# Fitting a minibinder to RimM

The binder covers a surface of short strands and loops on ribosome maturation factor RimM, from Listeria monocytogenes serotype 4b. Nonpolar side chains lie there beside exposed backbone, with acidic residues around them. The starting design, a 79-residue helical minibinder, meets this surface mainly through its first and fourth helices.

Target sequence: MYNVGKIVNTHGLIGEIRVIATTDFPEERFQVGNTVYLFEKNSKKPEKLIIRSHRKHKNFDLLMFEGFTGIHQVERMKEGVLKIKEAQLTDLEENEFYFHEIIGCIVVTTDGEELGEITEILTPGANDVWVVKGSDKKEKLIPYIADVVKEININDKKITIEVMEGLLD

Starting design: QPLTPEQLDRQLDKRESWIADTPYMKKALEESEEYKDFMKELKADKDLDEYDYRLNKASFLNDFVVEQYRKKMAEAKSR

Folding the sequences together gives this model.
Amino acid sequence: MYNVGKIVNTHGLIGEIRVIATTDFPEERFQVGNTVYLFEKNSKKPEKLIIRSHRKHKNFDLLMFEGFTGIHQVERMKEGVLKIKEAQLTDLEENEFYFHEIIGCIVVTTDGEELGEITEILTPGANDVWVVKGSDKKEKLIPYIADVVKEININDKKITIEVMEGLLD
Amino acid sequence: QPLTPEQLDRQLDKRESWIADTPYMKKALEESEEYKDFMKELKADKDLDEYDYRLNKASFLNDFVVEQYRKKMAEAKSR
Repeated sequence: MYNVGKIVNTHGLIGEIRVIATTDFPEERFQVGNTVYLFEKNSKKPEKLIIRSHRKHKNFDLLMFEGFTGIHQVERMKEGVLKIKEAQLTDLEENEFYFHEIIGCIVVTTDGEELGEITEILTPGANDVWVVKGSDKKEKLIPYIADVVKEININDKKITIEVMEGLLD
Repeated sequence: QPLTPEQLDRQLDKRESWIADTPYMKKALEESEEYKDFMKELKADKDLDEYDYRLNKASFLNDFVVEQYRKKMAEAKSR
């Protein structure tokens, strides 16, 4: 297991904690949805935690964990060490879920036209853009924005978008 | 996690191909003073390597595509 931070104190009343990062990549390691393992000051036993929120504050990374919503639940974490497993060094679990869930979905319009299957997500930029490949092998770029994407049904692998005449031409 | 150079090249190419194959976007990019100014500054920066150049261009073109979609959607709703 690899060190990513040390818990130095609590912050406020709602379960935020102050962490000094011991990784060069705190923005990657502390992403919302990531798993970290807490080793309390007097314990060798890891506790699995899931990051609920992350923000910068002075020289600290402020974290909250899922299920820990009050100061009394996090006081015991003081002077603990946060670690990750070796497998986590190469991948971000949250990004894998987003890409895994979206890639392979069939895109249809609100008026019932099937555009194709999502094959890739383009990430450089402020908003992700989905590559949709039709049966003719032609690719269309669909922005992941609320004005366009109206419904995502992961269970049915179906995504509904709103388009108008000339939008994709 | 940062894109590999090969992933970045592929993603940039898909943006360029889409714009080139979408007449209203192709015209808008050709007429964009913002894009001309951006590319002029990007090419003039001697501290940027080839990866930086491609990343900056890919990000700008991505945001351009999204902006064109937003404009089209807004025009339709205003009618």

Every structure here is predicted, and every binding outcome is inferred from those structures, not measured. Each candidate makes a few swaps in the template, meaning the best design so far. Residues numbered above 100 are the target's; lower numbers are the binder's unless stated otherwise.

## 1. What does N62D/V66I do in helix 4?

Result: The candidate ranks lower. In the template, Asn62 rests on Pro124 and Gly125 and hydrogen-bonds to the Asn127 backbone, while Val66 touches Ile145. The variant cannot be placed reliably. Aspartate's inability to donate that hydrogen bond may contribute.

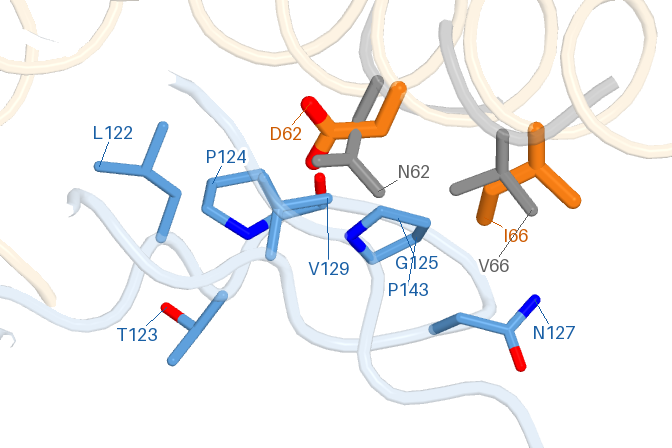
N62D/V66I laid onto the earlier pose near Pro124, Asn127 and Pro143, with old side chains gray, new ones orange and target residues blue. The close-ups each come from a single predicted structure, whose polar contacts are dashed; only those that persist from model to model count as bonds in the text.

## 2. How does R15S/W18F fare in helix 1?

Result: Predicted binding is stronger, and this becomes the template. Ser15 gives up arginine's packing on Leu122 and its bond to the Pro124 backbone. Phe18 keeps Lys140 and Leu141 but leaves Glu139 and Leu168. Smaller side chains may let helix 4 settle differently: Ser59 now bonds to the Pro124 backbone, Val65 reaches Leu141 and Val66 reaches Pro143, although Asn62 loses its hold.

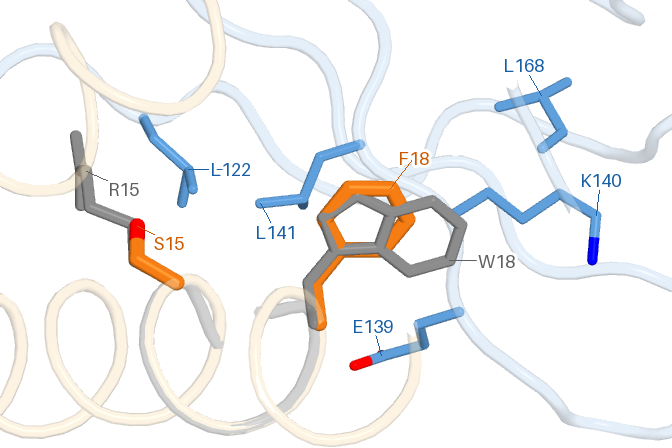
R15S/W18F near Leu122, Lys140 and Leu141, with the old binder laid onto the new pose.

## 3. What follows from Q11R/S59I?

Result: This is a poorer predicted binder. Arg11 keeps glutamine's backbone bonds to Ile121 and Thr123 and adds a salt bridge to Glu120. Ile59 still touches Pro124 but has no hydroxyl to bond with its backbone, a loss that may outweigh the new charge pair.

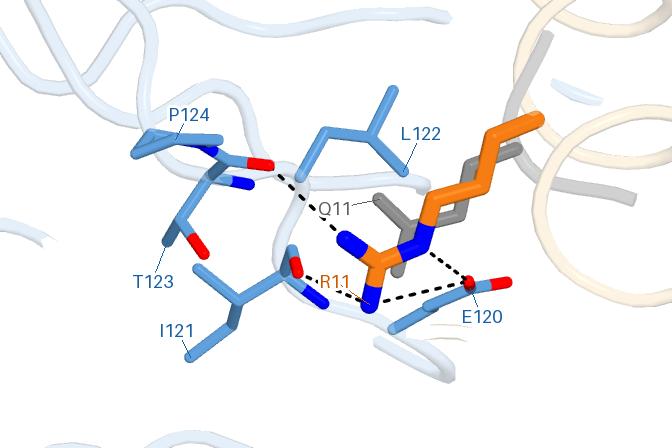
Q11R beside Glu120, Ile121 and Thr123.

## 4. What does Q11L/S15F change?

Result: The modelled interface deteriorates. Leu11 meets Pro124 and Val129 but cannot make glutamine's backbone bonds, and Phe15 reaches Pro143, unlike serine. The pose shifts and Arg10 loses its salt bridge to Glu120, suggesting that polar contacts help position helix 1.

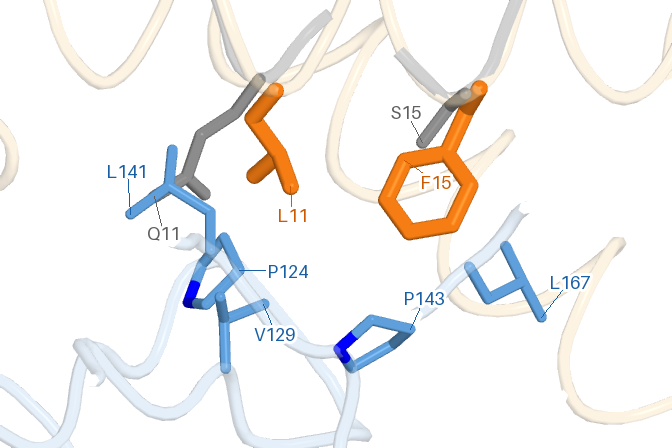
Q11L/S15F near Pro124, Val129 and Pro143, with the old binder laid onto the new pose.

## 5. What happens near the chain ends with L3K/K77G?

Result: Predicted binding is weaker. Leu3 lies against Pro124, whereas lysine only brushes the neighbouring residues. Gly77 removes the salt bridge to Asp147 and may loosen the end of helix 4. Either swap could be responsible.

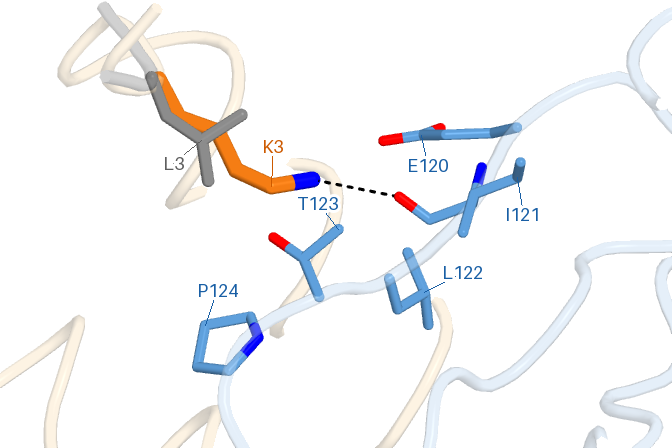
L3K beside the target stretch from Glu120 to Pro124.

## 6. How does E41R/N62K/K72M compare?

Result: It ranks far lower. In the template, Glu41 of helix 3 touches the target's Leu13, Asn62 sits loosely by the Pro124 loop, and Lys72 rests on Leu167. No dependable pose emerges for the candidate, so contacts cannot identify the cause.

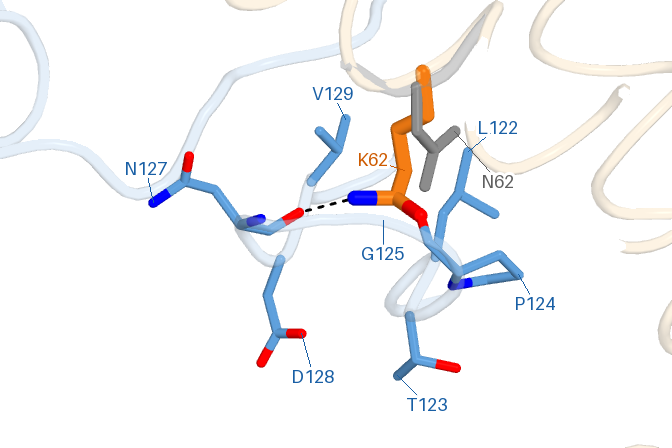
N62K near Pro124, Gly125 and Asn127.

## 7. What is the effect of T22N/K57L?

Result: The modelled interface improves, and both swaps are carried forward. In the loop after helix 1, Thr22 only grazes Asp169, but Asn22 bonds to the Leu167 backbone as Tyr24 gives up its own bond there. The amide's longer reach plausibly helps. Position 57 in helix 4 has no stable target contact before or after, though it could act indirectly.

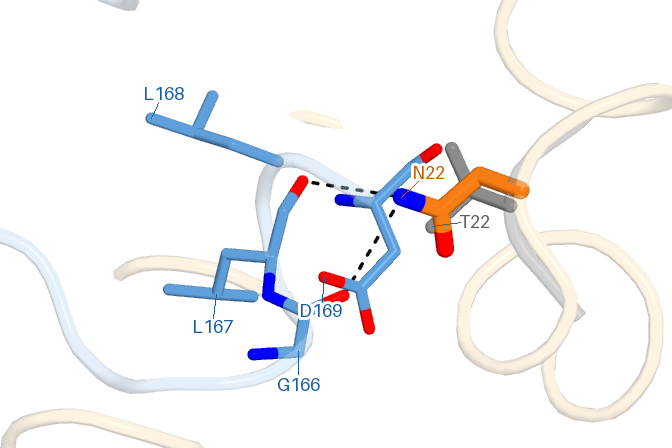
T22N beside Gly166, Leu167 and Asp169.

## 8. Where does F18L/Y51W rank?

Result: It ranks about level, and the template stays. Leu18 keeps Leu141 and trades Lys140 for Glu139, suggesting that an aromatic ring is optional here. In helix 4, Trp51 largely loses tyrosine's contact with the target's Arg55.

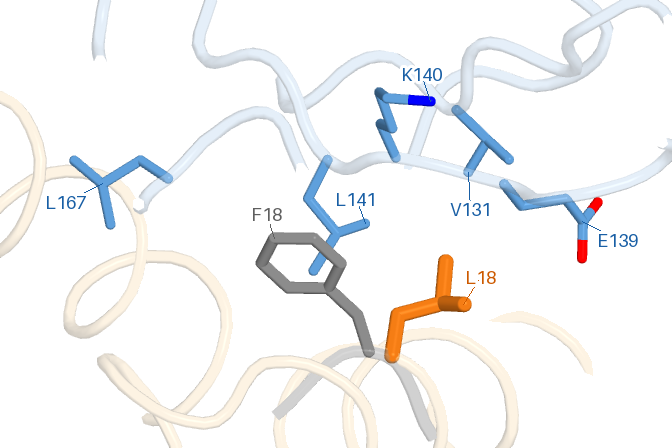
F18L beside Glu139, Lys140 and Leu141.

## 9. What comes of S15L/Y24F/V65I?

Result: The candidate is a better predicted binder and becomes the template. Leu15 packs against Leu122, which serine hardly reaches, and this nonpolar match may explain the gain. Phe24 in helix 2 holds Leu167 without tyrosine's hydroxyl, while Ile65 has less contact with Leu141 than valine. Nearby, Asn62 regains its packing on Pro124 and Gly125.

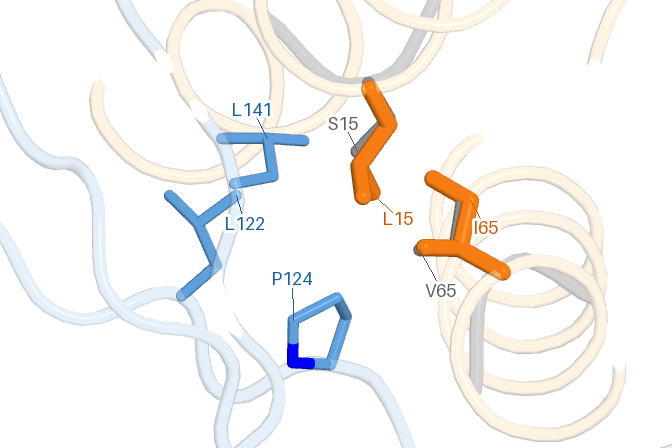
S15L/V65I near Leu122, Pro124 and Leu141.

## 10. What does K14N/D63L do?

Result: Predicted binding is much weaker. Lys14 forms salt bridges with Glu120 and Glu139; the shorter, neutral asparagine keeps just a hydrogen bond to Glu120 and contact with Leu122. Leu63 touches the target's Thr69 but forfeits aspartate's bond to the Ala126 backbone. Both helices thus lose likely polar anchors.

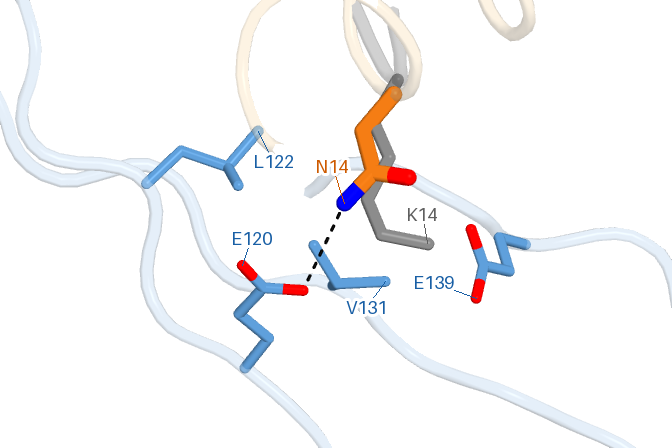
K14N among Glu120, Leu122, Val131 and Glu139.

## 11. How does P2A/D63P fare?

Result: This is a far poorer predicted binder. The template's Pro2 touches the target's Arg55, and Asp63 bonds to Ala126, but the candidate's placement is uncertain. Proline cannot reproduce that bond and may distort helix 4.

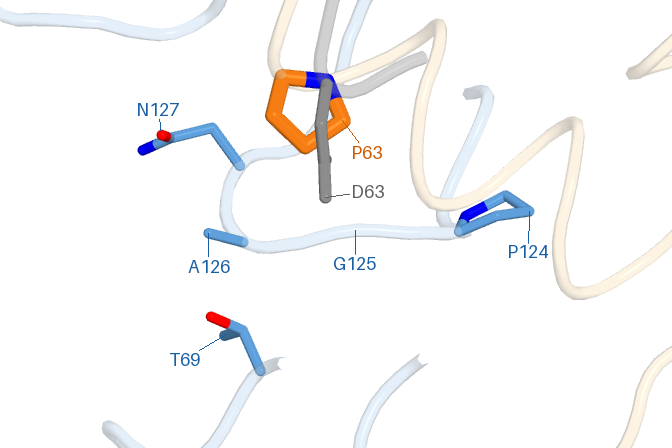
D63P near Gly125, Ala126 and Asn127.

## 12. What changes with S59F/N62S?

Result: The candidate ranks lower. Phe59 spreads over the Pro124 loop and the target's Met64 and Thr69, but loses serine's bond to the Pro124 backbone. Ser62 seems too short to keep asparagine's packing and Asn127 bond. Broader contact apparently does not replace these hydrogen bonds.

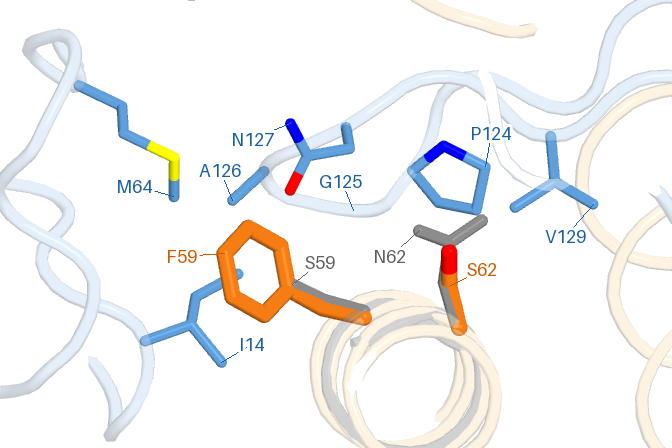
S59F/N62S near the target's Ile14, Met64, Pro124 and Asn127.

## 13. What follows from K26L/N62K/K72M?

Result: The modelled interface deteriorates sharply, and no trustworthy pose remains. Lys26 in helix 2 has no lasting target contact in the template, whereas Asn62 holds the Pro124 loop and Lys72 lies on Met164 and Leu167. Candidate 6 shares N62K/K72M, which casts suspicion on that pair.

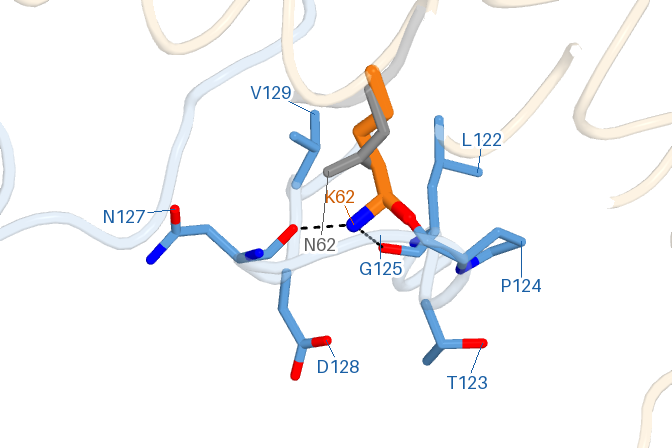
N62K beside Pro124, Gly125, Asn127 and Val129.

## 14. How does D63Q/R70P compare?

Result: Predicted binding is about unchanged, so the template stays. Gln63 preserves the Ala126 backbone bond and adds bonding to Asn127. Pro70 loses arginine's bond to Asn127 but still touches Ile145, while Lys77 loses its salt bridge. Gains and losses may cancel.

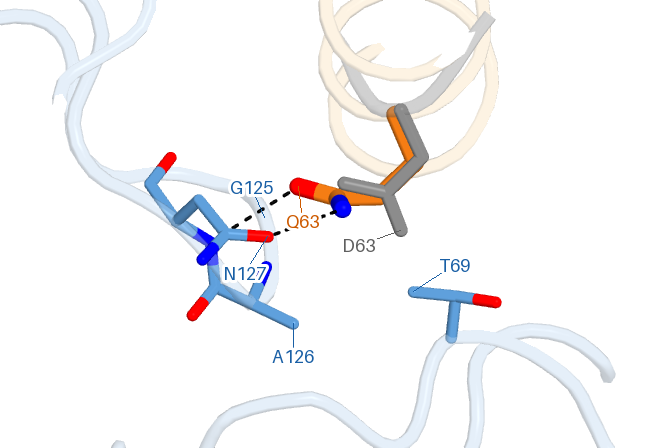
D63Q beside Gly125, Ala126 and Asn127.

## 15. What is the effect of N62L/K72M?

Result: The candidate ranks far lower. Met72 keeps lysine's partners, Met164 and Leu167. Leu62 retains Pro124 and Gly125 and adds Leu122 and Val129, but cannot bond to the Asn127 backbone. Position 62 therefore looks the likelier cause, although neither swap is tested alone.

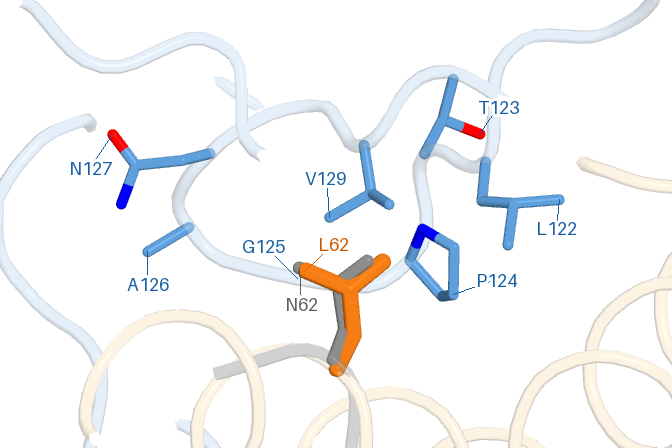
N62L among Leu122, Pro124, Asn127 and Val129.

## 16. What happens with D21M/N22F?

Result: Predicted binding is weaker. Position 21, at the end of helix 1, only skims the target in either form. Phe22 lies against Gly166 and Leu167, where asparagine bonds to their backbone. This exposed loop seems better served by a hydrogen-bonding partner.

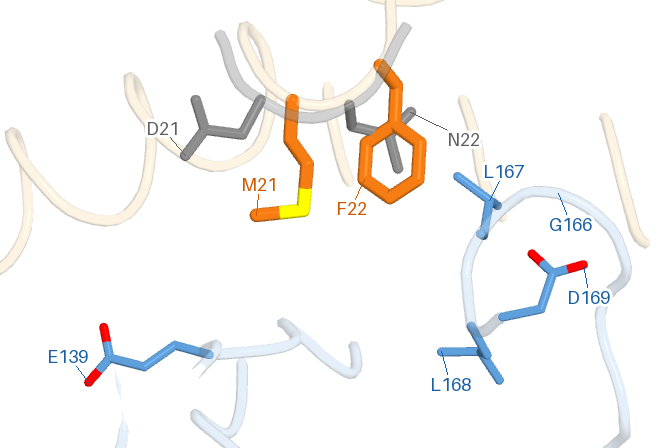
D21M/N22F near Glu139, Gly166 and Leu167.

## 17. Where does F38D/D52Y rank?

Result: It ranks higher and becomes the template. In helix 3, Asp38 drops phenylalanine's contact with the target's Leu13. In helix 4, Tyr52 drops aspartate's links to the target's His11 and Arg55, but also removes a negative charge near the target's Glu16. Relieved repulsion may help, as may renewed packing of Leu3 on Pro124 and Phe18 on Lys140. Neither new residue steadily touches the target, so the contacts leave the gain largely unexplained.

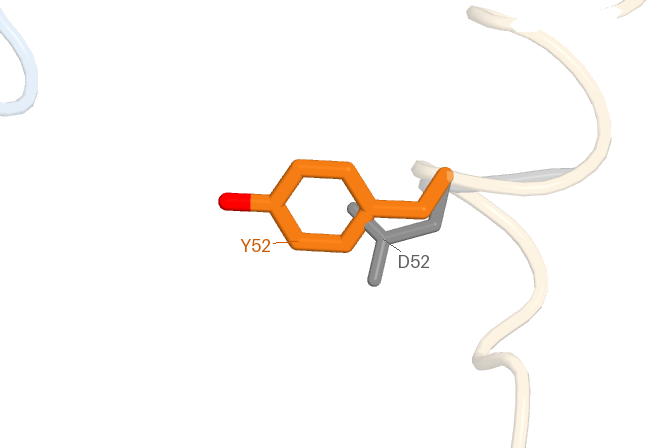
D52Y, with the old binder laid onto the new pose and no target residue near enough to draw.

## The resulting design

Candidate 17 is the best overall and a far better predicted binder than the start. It carries R15L/W18F/T22N/Y24F/F38D/D52Y/K57L/V65I, with position 15 reaching leucine by way of serine.

Final sequence: QPLTPEQLDRQLDKLESFIADNPFMKKALEESEEYKDDMKELKADKDLDEYYYRLNLASFLNDFIVEQYRKKMAEAKSR

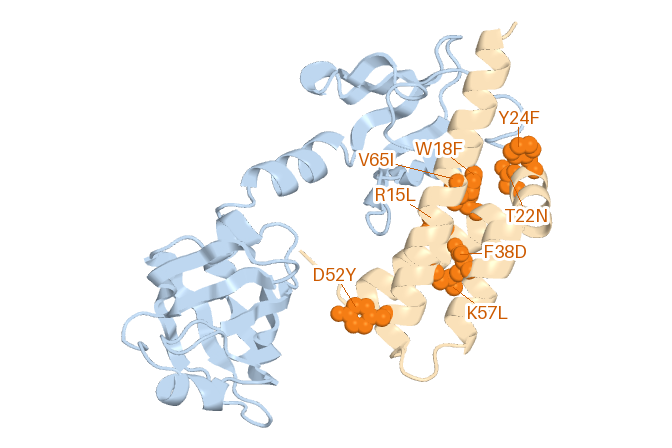
The whole final complex, with the target pale blue, the binder pale orange and side chains that differ from the start as orange spheres.

## What RimM wants from a binder

Because the swaps come in groups, preferences at single positions are inferences. The predictions favor polar side chains wherever the target exposes backbone: Gln11 at Thr123, Asn22 at Leu167, and Ser59, Asn62 and Asp63 along the loop from Pro124 to Asn127. Glutamine also appears acceptable at 63.

Against the target's nonpolar side chains, they favor Leu3 on Pro124, Leu15 on Leu122, phenylalanine or leucine at 18 on Leu141, and Phe24 on Leu167. Val66, Tyr69 and Met73 extend this packing across Pro143, Ile145 and Met164, though 69 and 73 are never varied. Positive charges complete the modelled interface, pairing Arg10 with Glu120, Lys14 with Glu139 and Lys77 with Asp147.

The predictions argue against removing those charges, placing proline at 63, or replacing Asn62, especially together with K72M. Above all, they favor keeping the hydrogen bonds from positions 11, 22, 59, 62 and 63 to the target's backbone over trading them for hydrophobic bulk.